# Tuning a minibinder against a Lactobacillus toxin domain

The target was a polymorphic toxin type 50 domain-containing protein from Lactobacillus, possibly just one domain of it. Its binding site was a tyrosine-rich surface of strands, loops and a short helical stretch, bordered by charged side chains.

Target sequence: MKTGKFDWNELNAEQYNKHVKGTPEFDNYAKGRKRPVSELIISPVETQALIDKYGKKRQNTDKQKVLFNHNSYIGLWADINGNYYPTKQGRIGYSKRGCHVTPQKPDYLK

The starting binder, an 80-residue miniprotein: MARRRRRRRGGPEDIFLFKRGDKYFLFIINDDTGEYLTKEISKEKMERIVRKNRSKIKKPTPDLIHIYGLSLEEVLEVLQ

Backbone model:
Amino acid sequence: MKTGKFDWNELNAEQYNKHVKGTPEFDNYAKGRKRPVSELIISPVETQALIDKYGKKRQNTDKQKVLFNHNSYIGLWADINGNYYPTKQGRIGYSKRGCHVTPQKPDYLK
Amino acid sequence: MARRRRRRRGGPEDIFLFKRGDKYFLFIINDDTGEYLTKEISKEKMERIVRKNRSKIKKPTPDLIHIYGLSLEEVLEVLQ
């Protein structure tokens, strides 16, 4: 049963903001974490384009994720030591409230 | 007689400048090889790099400056 509030493939604004430095959602999410929050450097429109390009093409099943390699930088990935690394890699996460993108460890570190 | 040739415009290096706490960082990566370096720089050096390369800033945000398309000479100057 759907509630009608969110499209499965639509970027969730709150979850996007959790990865945007300078927002209240980011600050709340960062509290108490051992690892710093990895940061998106792209707009909601650009983020939605990544979801459209790399995301699942069928109705989403809750709690799934898709890893992708993009051809331009999408954010800064943070390691446990507080170092930040520009990355072209991300993960699309799906939930009942839509989806979001999280920066991933770049290949040049692996 | 013209012996000097213009060097190629824009190398493969992506340059990132960002502040965390009271510290300022320079990050450079060669996109062709994956070789990178990170170093702490002064606020004054960051301001100089931004000023000299303003036309090559791709998308400034409050917390991250991204520069691409510098010539080899310009990259070497940034590293000084």

All structures, and all verdicts on whether a change helped, hurt or preserved binding, came from computation rather than measurement. Each mutant was built on the best design so far, the current lead, and compared with it.

## The binder's sheet and the target's tyrosines

Changing Arg20 to Lys, in the binder's first strand, was predicted to make binding much worse. Arg20 had formed a salt bridge with target Glu39 and packed against target Tyr84 and Lys21, despite sharing the latter's charge. Lysine kept the bridge and Tyr84 but no longer packed against Lys21, whose charge remained close, and binder Asp14 lost target Tyr73. Arginine's flat group, with its spread-out charge, probably suited this spot better.

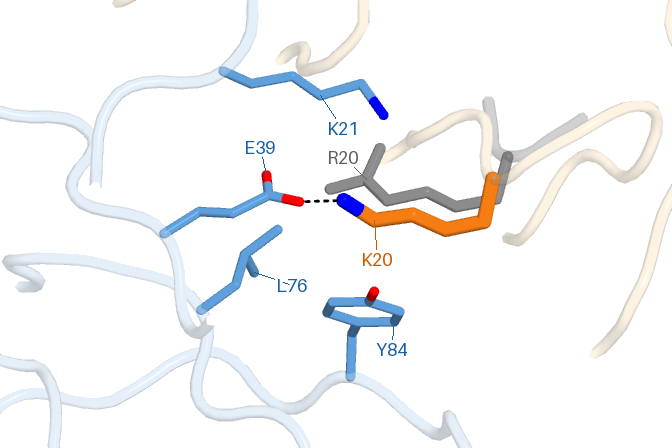
Binder Arg20 to Lys near target Lys21, Glu39 and Tyr84, with the old side chain in gray, the new one in orange and target residues in blue. These views use one predicted model apiece and draw its polar contacts as dashes; the text follows the consensus of the predictions, so the two can differ.

Ile29 to Met, in the second strand, came out far behind in the prediction. Both side chains rested on target Tyr108, and binder Thr61 even gained a contact with target Ile41. The contacts did not explain the loss, though flexible methionine may have fitted less snugly than branched isoleucine.

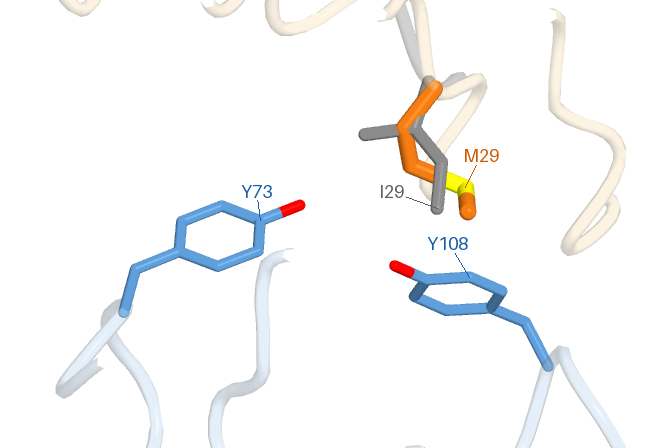
Binder Ile29 to Met, with target Tyr73 and Tyr108.

Phe27 to Trp, together with Lys59 to Gln, was predicted to destabilize the complex severely, and no reliable binding arrangement emerged. Phe27, in the second strand, had lain against target Pro86 and Tyr108, while the loop residue Lys59 had paired with target Glu46. Either the larger ring or the missing charge could have been responsible.

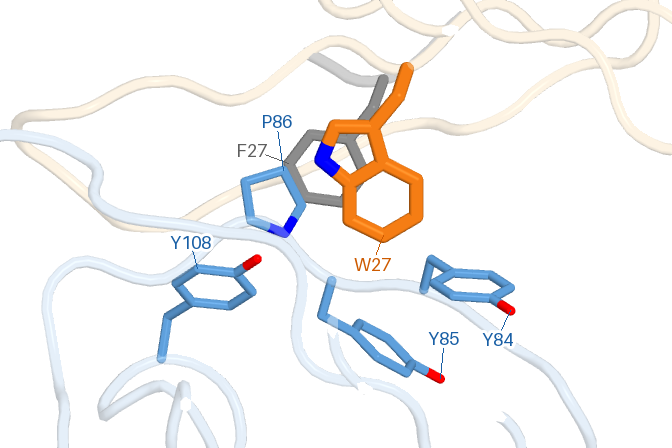
Binder Phe27 to Trp, with target Tyr84, Tyr85, Pro86 and Tyr108.

The Phe16 to Tyr mutant was predicted to bind much worse. This first-strand ring had touched target Tyr73 and Pro86, but tyrosine kept only Tyr73. Binder Tyr36 also lost target Tyr85, and Arg20 lost its packing on target Lys21 while gaining a hydrogen bond to Tyr84. The added hydroxyl may have pushed the ring out of a close fit.

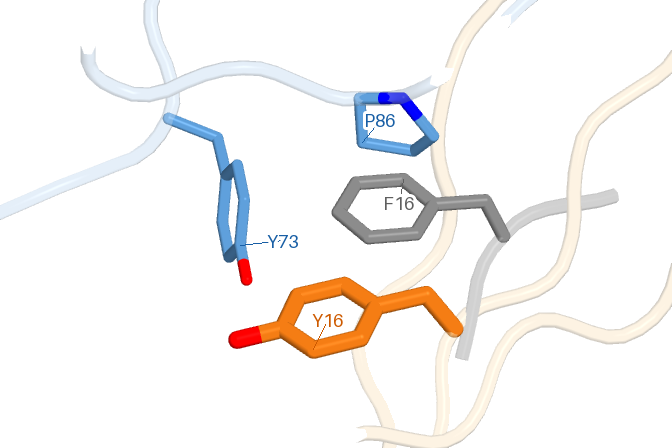
Binder Phe16 to Tyr, with target Tyr73 and Pro86.

Phe18 to Tyr with Asp63 to Thr fell behind in the prediction. Position 18, on the first strand, still met target Tyr84, and position 63, in a loop, still met target Lys21. At target Tyr73, binder His66 gained a contact and Asp14 lost one. Removing a negative charge beside Lys21 was a plausible cost, but it could not be separated from the new hydroxyl.

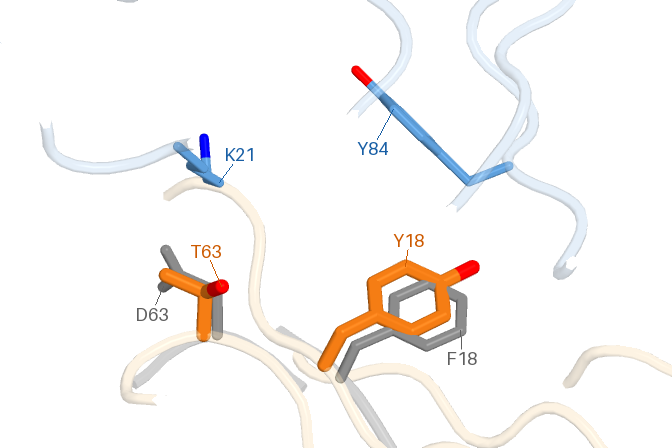
Binder Phe18 to Tyr and Asp63 to Thr, with target Lys21 and Tyr84.

Combining Phe27 to Arg with Tyr36 to Asn was predicted to weaken binding greatly, leaving the binder without a dependable placement. Tyr36, on the third strand, had spanned target Tyr85, Tyr108 and Leu109, next to the patch covered by Phe27. Replacing both rings with polar groups probably stripped away much of the hydrophobic contact.

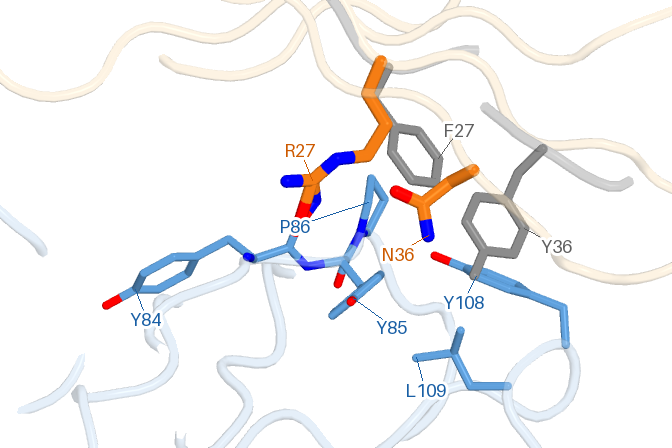
Binder Phe27 to Arg and Tyr36 to Asn, with target Tyr85, Pro86, Tyr108 and Leu109.

## The loop by target Ile41 and the scaffold around it

Phe25 to Ile, paired with Lys59 to Arg, was predicted to bind better and became the current lead. Position 25, in the second strand, had no lasting target contact before or after. Arg59 gave up the salt bridge to target Glu46, while nearby Thr61 settled against target Ile41. A shift of the loop might have helped, but neither change could be credited alone.

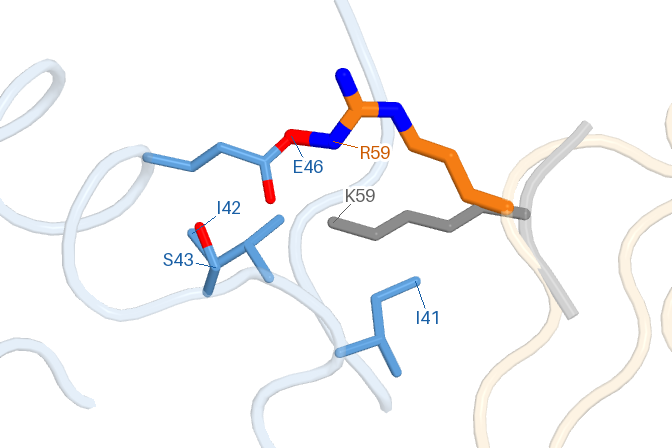
Binder Lys59 to Arg, with target Ile41, Ile42, Ser43 and Glu46.

Thr61 to Val, in that loop, was predicted to destabilize the complex. Valine packed against target Ile41 just as threonine had, so the contacts offered no explanation. The two are similar in shape, which suggested that the hydroxyl mattered, perhaps to the loop's conformation.

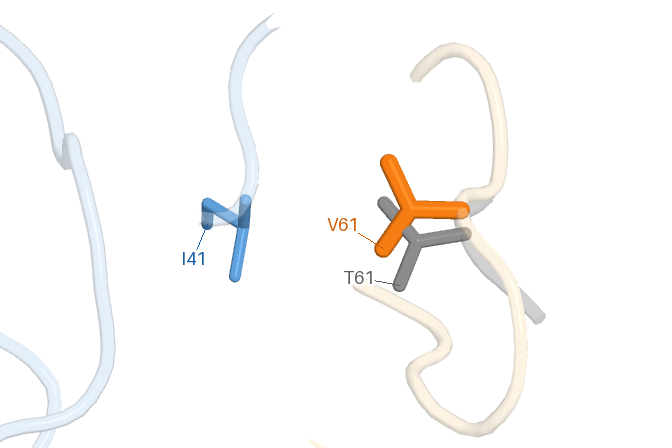
Binder Thr61 to Val, with target Ile41.

With Met46 to Trp and Leu70 to Phe, the prediction was far worse. Neither position, in the first helix and fourth strand respectively, engaged the target in either form. Binder Phe18 gained target Leu76, but Thr61 lost target Ile41. The bulkier side chains may have distorted the binder's own packing.

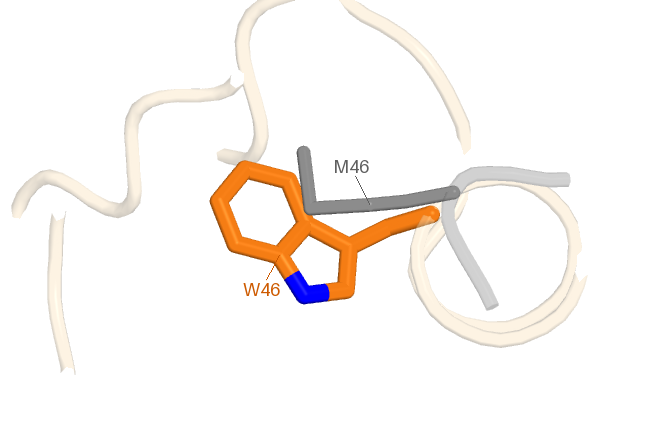
Binder Met46 to Trp, with no target residue close enough to be drawn.

## The sheet facing target Tyr108 and Pro86

Tyr36 to Lys left the mutant far behind the current lead in the prediction. Lysine still reached target Tyr108 and Leu109 but missed Tyr85, and binder Arg20 stopped packing on target Lys21. A slender, charged chain apparently could not cover this patch as a broad ring did.

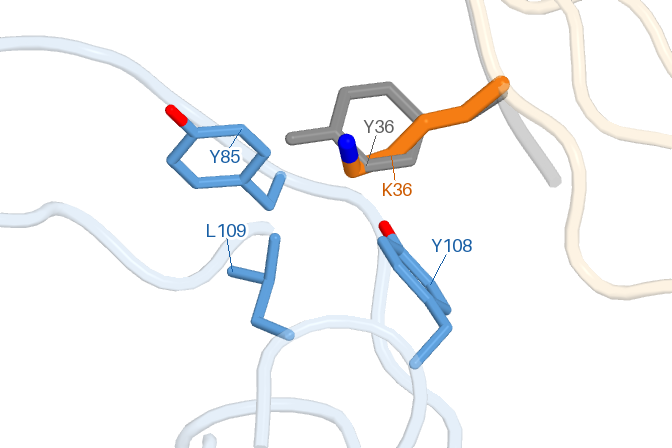
Binder Tyr36 to Lys, with target Tyr85, Tyr108 and Leu109.

Shortening Ile29 to Val was predicted to bind worse. The contact with target Tyr108 survived, although Arg20 again lost its packing on target Lys21. Valine kept the branching but lacked one carbon. Together with the methionine result, this suggested that both size and shape counted here.

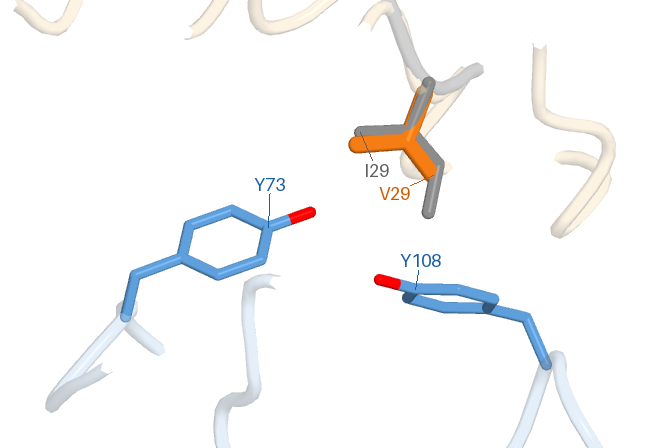
Binder Ile29 to Val, with target Tyr73 and Tyr108.

Phe16 to Leu was predicted to destabilize the complex greatly. Leucine retained target Tyr73 and Pro86, but its surroundings rearranged. Binder Phe18 picked up target Leu76 and Pro86, and His66 reached Tyr73. Meanwhile binder Asp31 lost its hydrogen bond to Tyr73, Phe27 lost Tyr85, and Arg20 lost its packing on Lys21. Since tyrosine had also fared poorly, the site seemed to favor a plain aromatic ring.

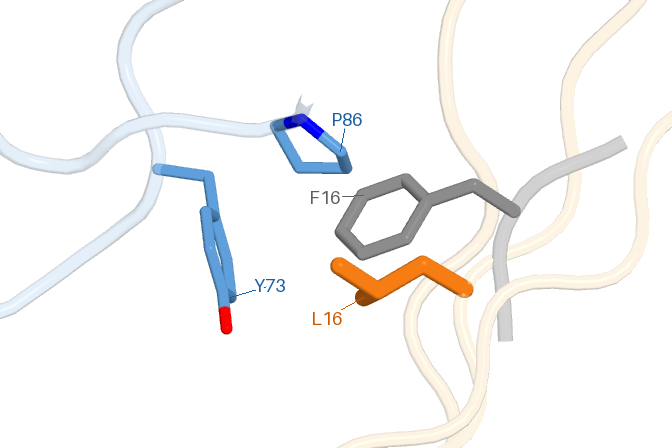
Binder Phe16 to Leu, with target Tyr73 and Pro86.

## The margins of the interface

Tyr68 to Asp, in the fourth strand, came out ahead in the prediction and was carried forward as the current lead. Neither residue held a persistent target contact, and the only difference at the interface was that binder Leu64 left target Leu76. That did not account for the gain, which may have reflected the binder's fold or overall charge.

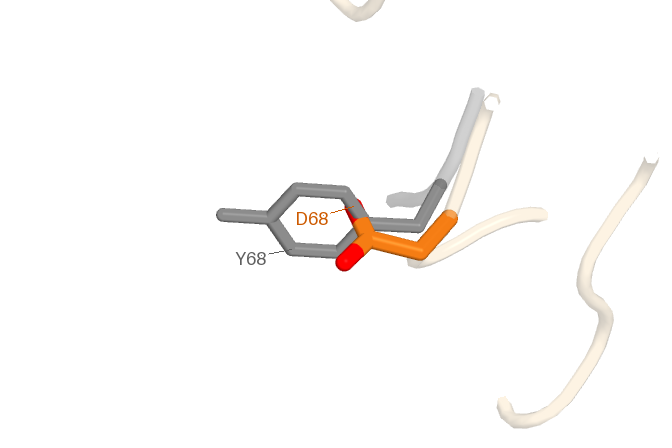
Binder Tyr68 to Asp, with no target residue near enough to show.

For Lys56 to Leu, in the first helix, predicted binding was much worse. Neither side chain engaged the target, but the following loop changed its contacts. Binder Pro60 and Thr61 left target Ile41, while Arg59 packed against it, hydrogen-bonded to its backbone and paired with target Glu46. These new interactions apparently did not make up for what was lost.

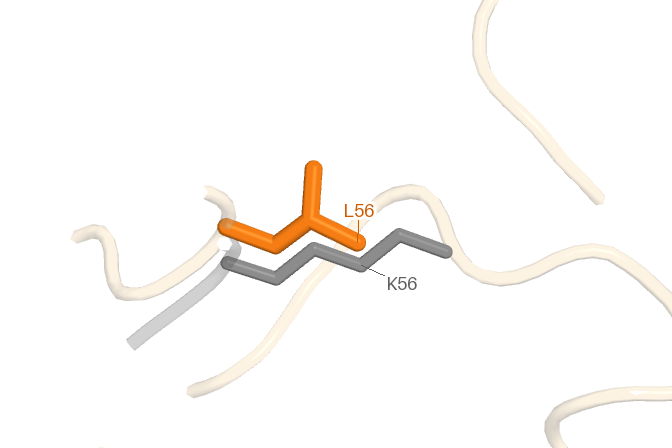
Binder Lys56 to Leu, with no target residue within drawing range.

The Val75 to Ala mutant was predicted to bind worse. This position in the second helix had no stable target contact, and the interface contacts were unchanged. The smaller side chain may have loosened the binder's own packing.

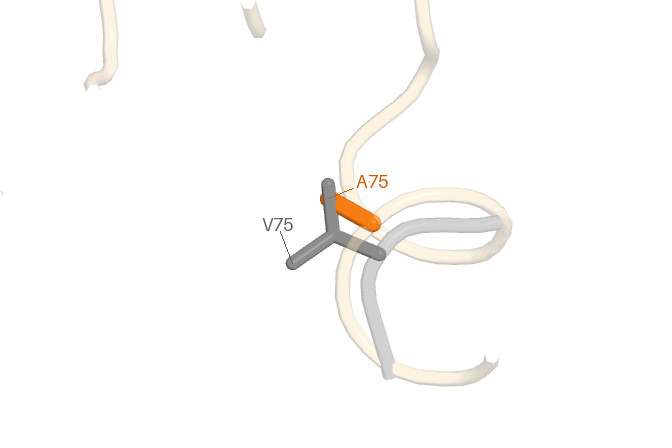
Binder Val75 to Ala, with no target residue close enough to appear.

Ser55 to Glu, in the first helix, also trailed in the prediction. Neither residue held on to the target, yet binder Pro60 and Thr61 again came off target Ile41. Arg59 instead packed on target Ile41 and Ile42 and hydrogen-bonded to the Ile41 backbone. The resemblance to the Lys56 mutant suggested that this part of the helix helped position the loop.

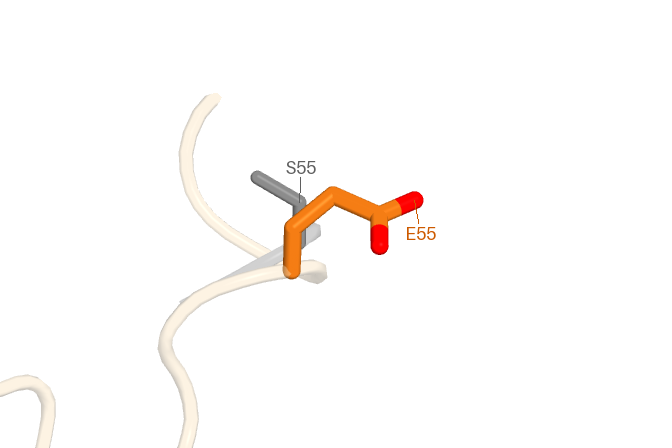
Binder Ser55 to Glu, with no target residue near enough to be drawn.

Glu13 to His with Asn53 to His left predicted binding about the same, and the current lead stayed. These positions, in the first strand and first helix, made no sustained target contact before or after. Binder Phe27 lost target Tyr85, at no evident cost.

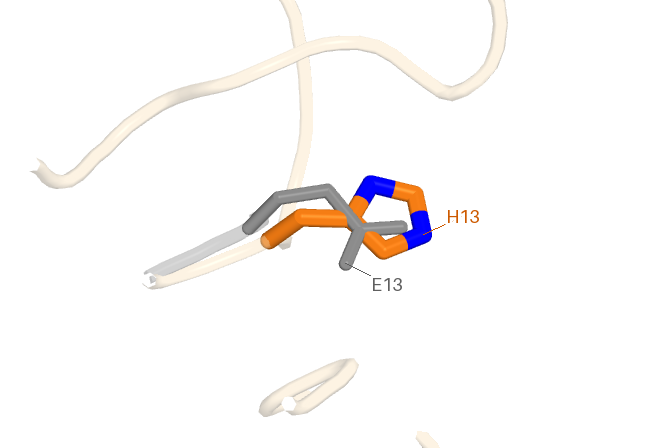
Binder Glu13 to His, with no target residue close enough to show.

## The whole interface

The best design carried Phe25 to Ile, Lys59 to Arg and Tyr68 to Asp. It was predicted to bind far better than the starting binder, with a confidently modelled interface, although none of its new side chains made a lasting target contact.

Final sequence: MARRRRRRRGGPEDIFLFKRGDKYILFIINDDTGEYLTKEISKEKMERIVRKNRSKIKRPTPDLIHIDGLSLEEVLEVLQ

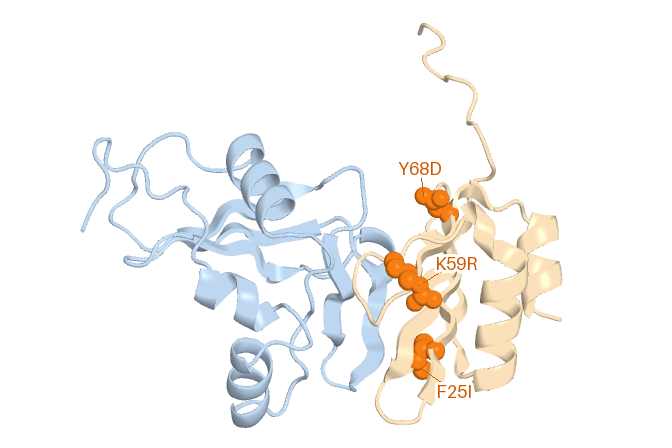
The final complex, with the target in pale blue, the binder in pale orange and the side chains that differ from the start as orange spheres.

The predictions favored a closely fitted hydrophobic sheet: binder Phe16 against target Tyr73 and Pro86, Ile29 against Tyr108, and Tyr36 across Tyr85, Tyr108 and Leu109. Binder Phe18 on target Tyr84 and Phe27 on Tyr85, Pro86 and Tyr108 completed that surface, though neither was tested alone.

At the edges, they favored arginine at binder position 20, paired with target Glu39. The best model also had binder Asp31 bonded to target Tyr73 and Lys88, Asp63 paired with Lys21, and Pro60, Thr61 and Leu64 gathered on Ile41, with threonine preferred to valine at 61.

The predictions argued against even conservative swaps at binder positions 16, 20 and 29, against trading the ring at 36 for a charged chain, and against scaffold changes that pulled Pro60 and Thr61 off target Ile41. The computed gains came from positions outside the steady contacts, with the central side chains left intact.